The target is a gliding motility protein from Desulfobacterales. The site of interest is a helical stretch near its C-terminus, where small and hydrophobic residues lie among charged ones.

Target sequence: MAPEYDDVTFTEYTLGPEQLERIEDILSVDLVRSGVHSVLLIDMAGNIIAKGDNGQCEHDVYSLAALASANFAAVDTMAKIVGEDEFSLLFHKGETESIHFSKVQSEFLLISIFGKEVSLGLLRLKVAEAIEKIKDVWKQ

The starting design is a helical minibinder of 92 residues: SSKIAAILAGLSPSDRQNLSDVLIVFIEERSEDPDLSYEEAKELLENNKAEFMDFVKEFEIFRRFMEKNGLTPDELFELLLAFLKMMIEANQ

Predicted starting complex, target first:
Amino acid sequence: MAPEYDDVTFTEYTLGPEQLERIEDILSVDLVRSGVHSVLLIDMAGNIIAKGDNGQCEHDVYSLAALASANFAAVDTMAKIVGEDEFSLLFHKGETESIHFSKVQSEFLLISIFGKEVSLGLLRLKVAEAIEKIKDVWKQ
Amino acid sequence: SSKIAAILAGLSPSDRQNLSDVLIVFIEERSEDPDLSYEEAKELLENNKAEFMDFVKEFEIFRRFMEKNGLTPDELFELLLAFLKMMIEANQ
């Protein structure tokens, strides 16, 4: 049945099992090894496409993915109401952990959970780097 | 130069953010002064140019930026100095 099949369709890019493994490697090497506690690549419906973590966090990533997709949709709507195409920074600062959101193309979100040991500026550079590498995987 | 000015005028929002972030991260690691002038920040970068450009080169996004815009490393450094000036003047 699996009608399809393993590909996630958007634009002209497709994702097979090999591409998903490469994306998870990017998340692990570029983000988790740089100090990010947990990272999720999700679609706009809240399905987890790829993930990584430092092995020491016990976040409920499934609840987080669902809430993050809903939160992003709400925030995206608010941006349009105030006359913006989108907000340039989507970030929630906590006492010990913070959450950063970045769009990947128009169809996915990259969610990074990190602590005080990683500055927001360095995180944004690492995320931008990871997104470009993910885009390259999709063009395969 | 006119090449650098043209590139700066056409920066995408993401390129602008990346240039800003790499400057801020490097400078903040080396200065505790929140109110550095352009001249002070420029001198800090010039005195640490090799280390700064090594840091920039850690990120493939800047190598792609150089390739897209036909920039040498020296030209990227000059572009970053020009962008730094714009950043600081925008915050005045």

All structures and outcomes here are computed by a structural model, so they are plausible predictions that no experiment has checked.

The site runs from the target's Gly121 to Asp136. The binder's second helix brings Gln17, Asp21, Val22 and Val25 to the end formed by Gly121, Arg124 and Leu125. The binder's Phe59, in a loop, and residues 60 to 64, in its fourth helix, cover the stretch from Leu125 onward. Each step edits the current lead, initially the starting design, and is compared with it.

Step 1, Gln17Glu/Phe59Met, is inferior by the score. The binder's Gln17 hydrogen-bonds to the target's Arg124, whereas glutamate forms a salt bridge there and a hydrogen bond to the target's Ser88. In the loop, methionine still touches the target's Leu125 but gives up the ring's contact with Lys126, and the binder's Ile61 loses contact with Glu132. The lost packing may outweigh the polar gains, though the edits are not tested separately.

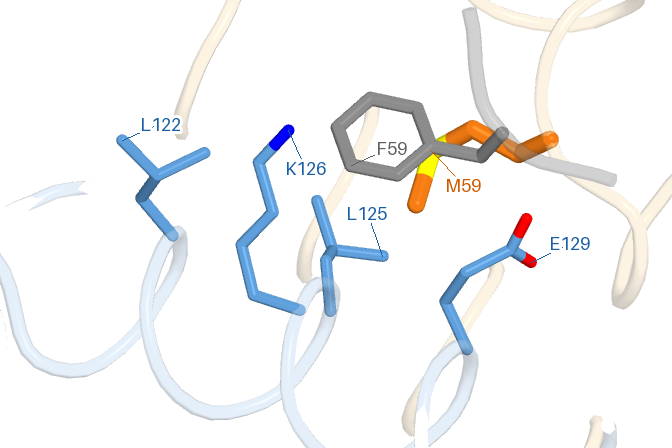
Phe59Met is shown with the target's Leu122, Leu125, Lys126 and Glu129, with the old side chain gray, the new one orange and target residues blue. Dashes in these pictures mark polar contacts in a single prediction; the text follows the consensus of the predictions, so the two can differ.

Step 2 makes Gln17Phe/Arg64Glu and is far inferior by the score. The model cannot place this binder reliably. Phenylalanine cannot reproduce the glutamine's hydrogen bond to the target's Arg124, and glutamate puts a negative charge where Arg64 forms salt bridges with the target's Glu132 and Asp136. Either edit could be responsible.

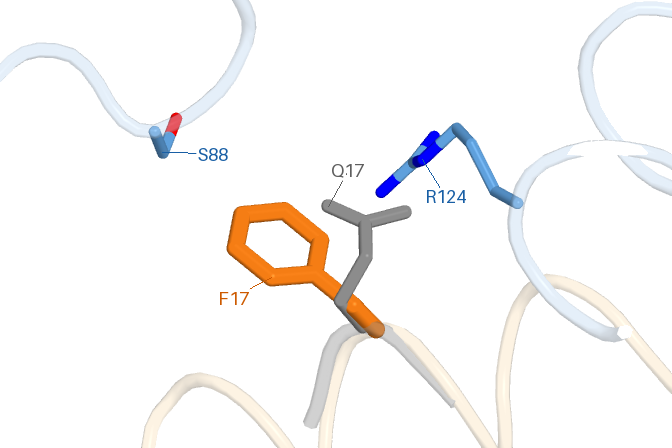
Gln17Phe is shown with the target's Ser88 and Arg124.

With Ile61Lys, step 3 is far inferior by the score. Ile61, in the fourth helix, rests against the target's Ala128 and Glu132 and makes a backbone hydrogen bond to Glu129. Lysine might seem a good partner for those glutamates, yet no dependable arrangement emerges. The position probably needs nonpolar bulk against the alanine more than it needs a complementary charge.

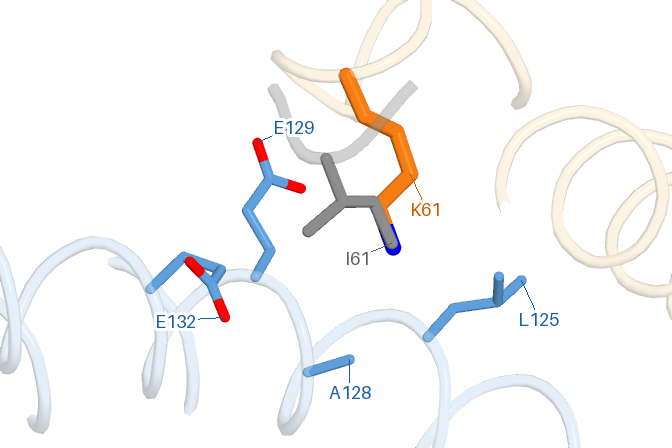
Ile61Lys is shown with the target's Leu125, Ala128, Glu129 and Glu132.

Step 4 combines Asp21His/Ile61His, and the result is far inferior by the score. The binder's placement is again uncertain. Histidine at 21 removes the negative charge that pairs with the target's Arg124, while at 61 it puts a polar ring in place of a branched hydrocarbon. Both are plausible costs, and their shares are unknown.

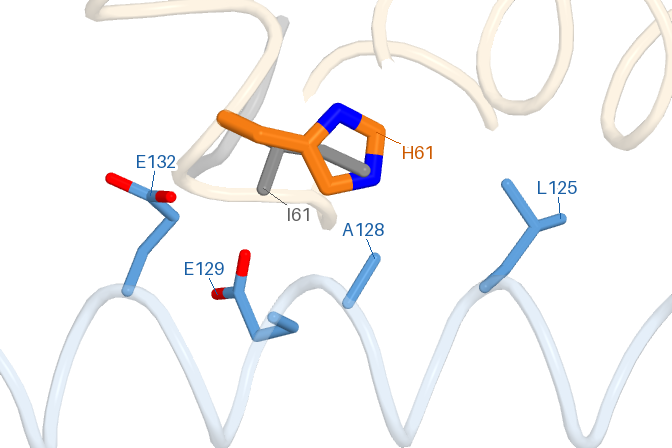
Ile61His, laid onto the earlier design's pose, is shown with the target's Leu125, Ala128, Glu129 and Glu132.

Val25Ser/Glu58Arg, in step 5, comes out far inferior by the score. The binder's Val25 lies over the target's Gly121, where the absence of a side chain lets a nonpolar group approach closely. Serine is smaller and polar. Glu58, in the third helix, only grazes the target's Glu129, and with no reliable geometry for the variant there is no evidence that arginine pairs with it.

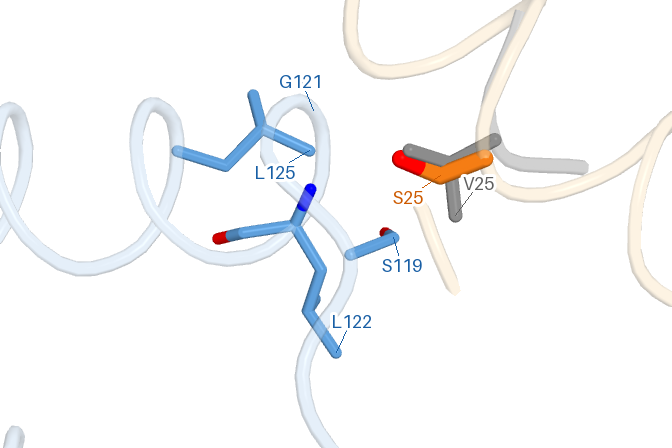
Val25Ser is shown with the target's Ser119, Gly121, Leu122 and Leu125.

Step 6 tries Val25Ala alone, which is inferior by the score. Even this nonpolar replacement leaves the model unsure where the binder sits. That suggests valine's size matters, with its branched side chain covering the target's Gly121 in a way a single methyl group cannot.

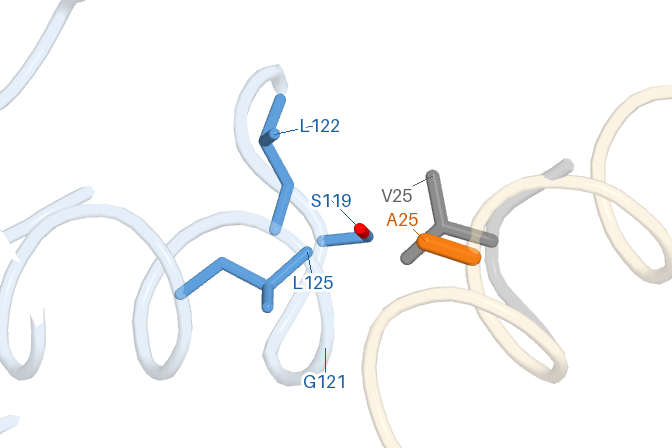
Val25Ala is shown with the target's Ser119, Gly121, Leu122 and Leu125.

In step 7, Gln17Glu/Arg64Lys is about level by the score, so the current lead stays. Glu17 forms a salt bridge with the target's Arg124, and Lys64 preserves those with Glu132 and Asp136. The binder's Phe59 gains contact with Glu129, but its Glu60 comes near the like charges of Glu129 and Asp136. Since Gln17Glu is tolerated here, Phe59Met becomes the likelier cause of the decline in step 1.

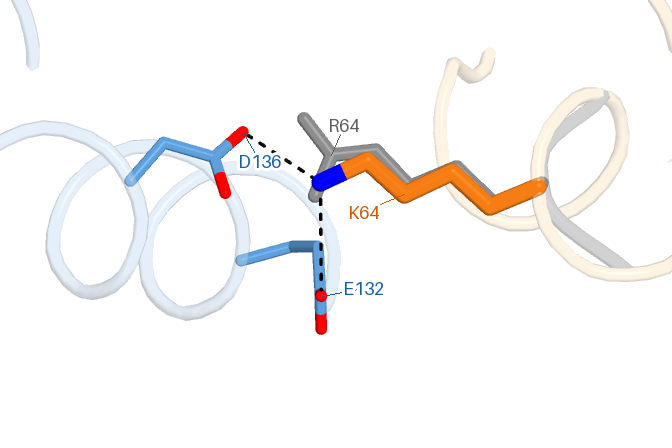
Arg64Lys is shown with the target's Glu132 and Asp136.

Step 8 introduces Phe62Arg and is far inferior by the score. Phe62, in the fourth helix, is among the hydrophobic side chains gathered around the target's Leu125. With arginine, the model finds no convincing complex, probably because a charged group is costly to bury against leucine and cannot replace the ring's packing.

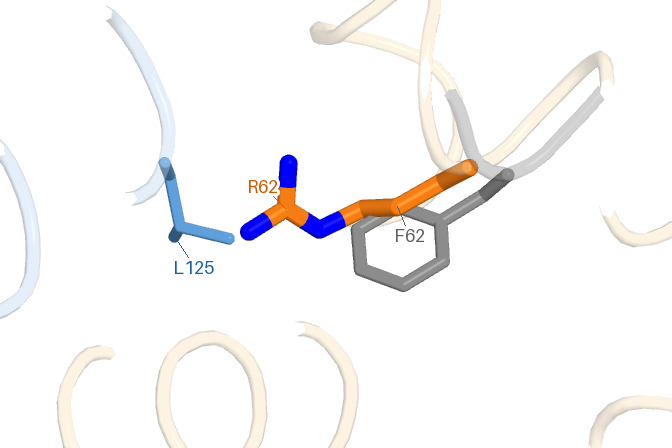
Phe62Arg, laid onto the earlier design's pose, is shown with the target's Leu125.

Val22Ile, the edit in step 9, makes little difference by the score and is not kept. Both side chains reach from the second helix to the target's Leu125. There appears to be room for an extra carbon, but it finds no new partner.

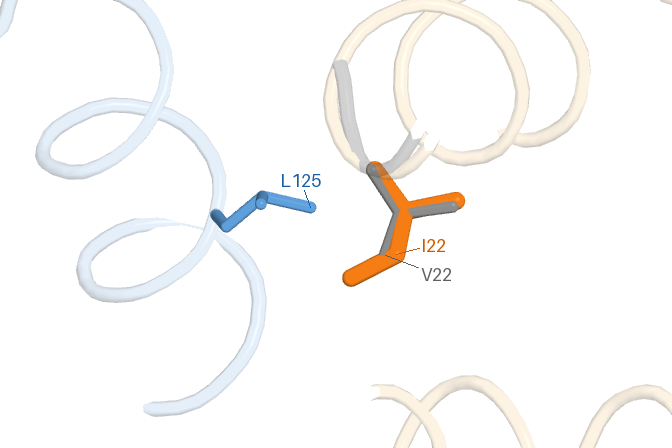
Val22Ile is shown with the target's Leu125.

Step 10 makes Val22Lys, which is far inferior by the score. A nonpolar neighbor of the target's Leu125 becomes a charged one, close to the positive Arg124 and Lys126, and the binder's position is no longer well defined. Together with the isoleucine result, this suggests that position 22 allows some variation in size but needs to stay hydrophobic.

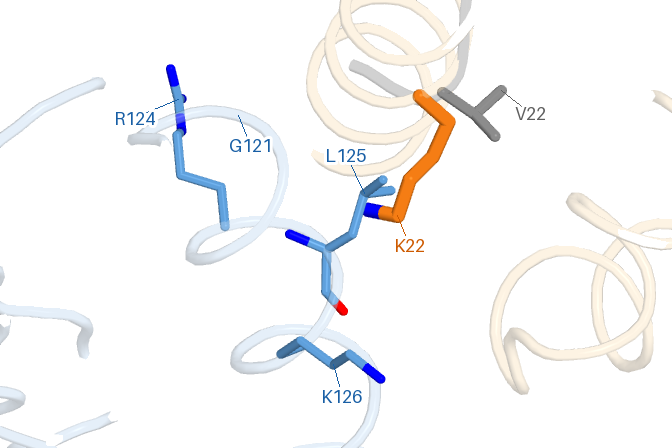
Val22Lys, laid onto the earlier design's pose, is shown with the target's Gly121, Arg124, Leu125 and Lys126.

Step 11, Glu60Ile, is superior by the score and becomes the current lead. Position 60, early in the fourth helix, keeps its backbone hydrogen bond to the target's Glu129. Isoleucine now also lies against that residue, as does the binder's Phe59. The gain plausibly comes from removing a negative charge beside an acidic patch while adding packing, since even a glutamate offers nonpolar carbons along its stem.

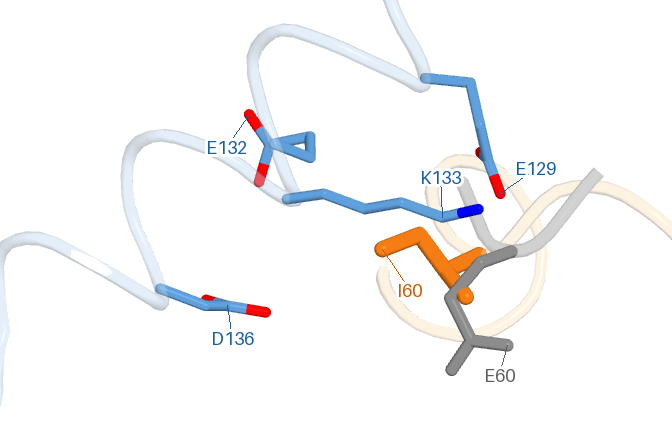
Glu60Ile is shown with the target's Glu129, Glu132, Lys133 and Asp136.

The pair Ile60Arg/Arg64Glu in step 12 is far inferior by the score. Arg60 keeps the backbone hydrogen bond and forms a salt bridge with the target's Asp136, but loses isoleucine's packing against Glu129. Glu64 forfeits arginine's salt bridges and faces the like charge of Glu132. Elsewhere, the binder's Ile61 loses contact with Glu132, and its Asp21 touches Gly121 but no longer pairs with Arg124. A positive charge at 60 does not appear to make up for reversing the one at 64.

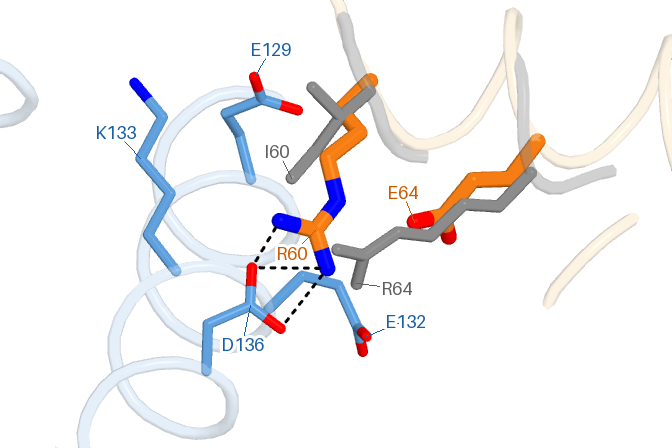
Ile60Arg/Arg64Glu is shown with the target's Glu129, Glu132, Lys133 and Asp136.

Step 13 brings Leu23Asn/Ala82Val, which is superior by the score, and both edits are carried forward. Neither position, in the binder's second and fifth helices respectively, touches the target consistently before or after. The contacts do not explain this gain, and neither edit can be credited alone.

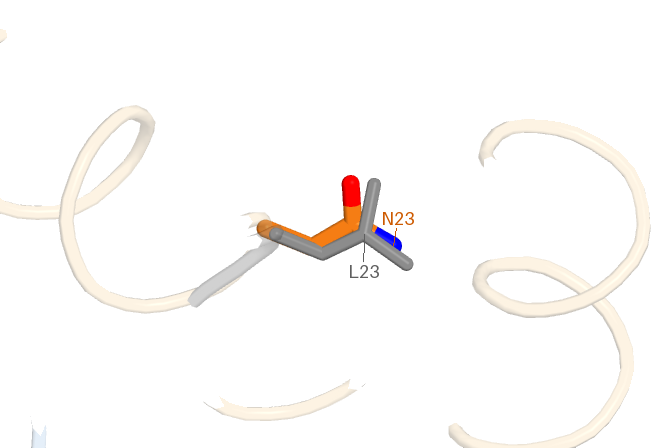
Leu23Asn is shown, with no target residue close enough to be drawn.

With Phe55Trp, step 14 is superior by the score and gives the new current lead. From the binder's third helix, phenylalanine only brushes the target's Leu125, whereas tryptophan settles against it. The larger ring system likely closes a gap in the hydrophobic cluster around that leucine.

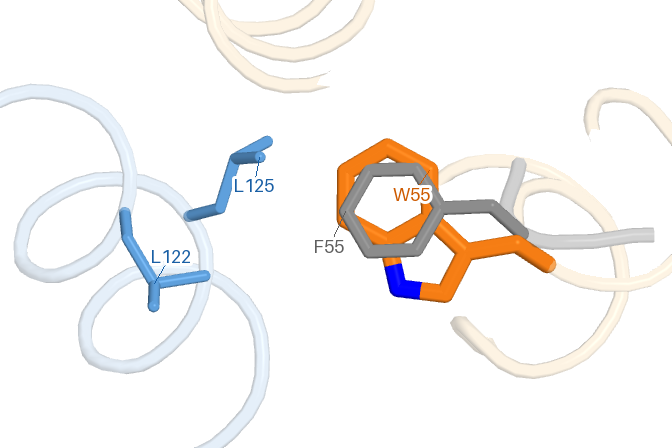
Phe55Trp is shown with the target's Leu122 and Leu125.

Step 15 tests Ile61Ala and is far inferior by the score. Alanine loses the contacts with the target's Ala128 and Glu132 and the backbone hydrogen bond to Glu129, which it now only skims. The binder's Asp21 also loses its salt bridge with Arg124, and its Phe62 parts from Leu125. Considered alongside the lysine and histidine variants, this suggests that isoleucine's nonpolar bulk helps seat the whole interface.

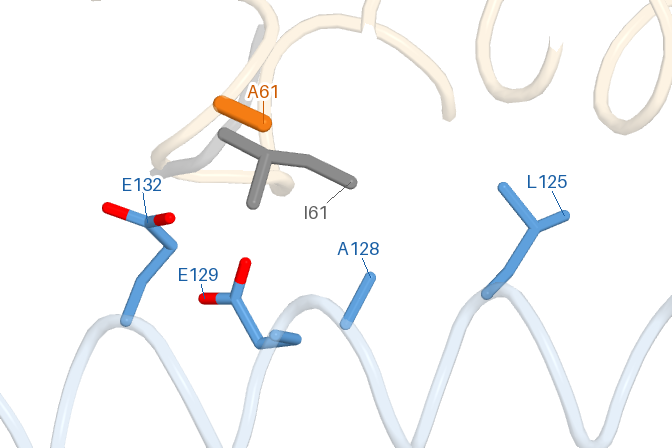
Ile61Ala is shown with the target's Leu125, Ala128, Glu129 and Glu132.

In step 16, Ile60Val/Phe62Met proves far inferior by the score. In the current lead, Ile60 reaches the target's Glu132 as well as Glu129; the shorter valine keeps only the packing and backbone hydrogen bond with Glu129. Methionine at 62 has no lasting target contact, whereas phenylalanine meets Leu125. Both edits stay hydrophobic, so size and shape seem to matter too, though their effects cannot be separated.

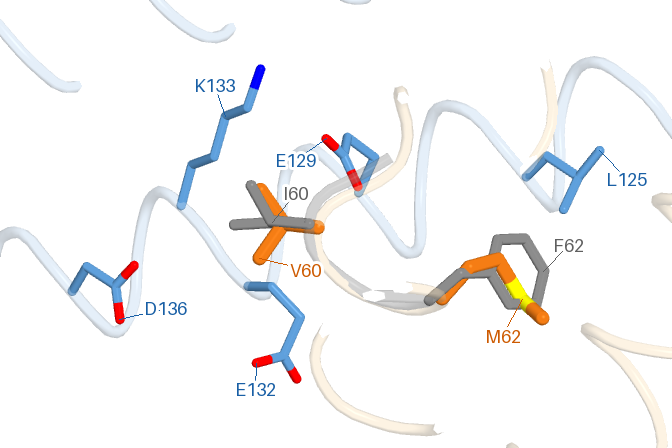
Ile60Val/Phe62Met is shown with the target's Leu125, Glu129, Glu132, Lys133 and Asp136.

The best design overall is the one from step 14, carrying Leu23Asn/Phe55Trp/Glu60Ile/Ala82Val. It is far superior to the start by the score, and its interface is predicted with confidence.

Final sequence: SSKIAAILAGLSPSDRQNLSDVNIVFIEERSEDPDLSYEEAKELLENNKAEFMDWVKEFIIFRRFMEKNGLTPDELFELLLVFLKMMIEANQ

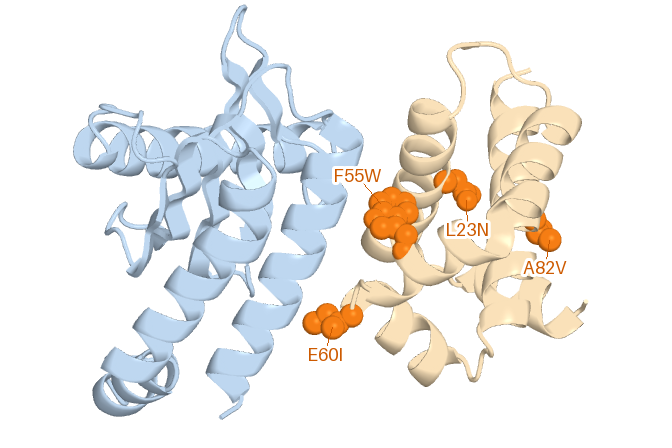
The whole final complex is shown with the target pale blue, the binder pale orange and the side chains that differ from the start as orange spheres.

For this target, the predictions favor a close hydrophobic cluster around Leu125. The binder supplies it with valine or isoleucine at 22, tryptophan at 55, phenylalanines at 59 and 62, and a valine at 25 that also covers the target's Gly121 and Leu122. Further along, they favor isoleucines at 60 and 61, which make backbone hydrogen bonds to the target's Glu129 and together lie against Ala128 and the stems of Glu129 and Glu132.

Complementary polar groups flank this core. The binder's Asp21, with glutamine or apparently glutamate at 17, meets the target's Arg124, while arginine or apparently lysine at 64 meets Glu132 and Asp136. The predictions argue against positive charges at binder positions 22, 61 and 62, against shrinking 25 or 61, and against glutamate at 60. On the evidence of combined edits only, they also discourage a negative charge at 64 and methionine in place of the rings at 59 and 62.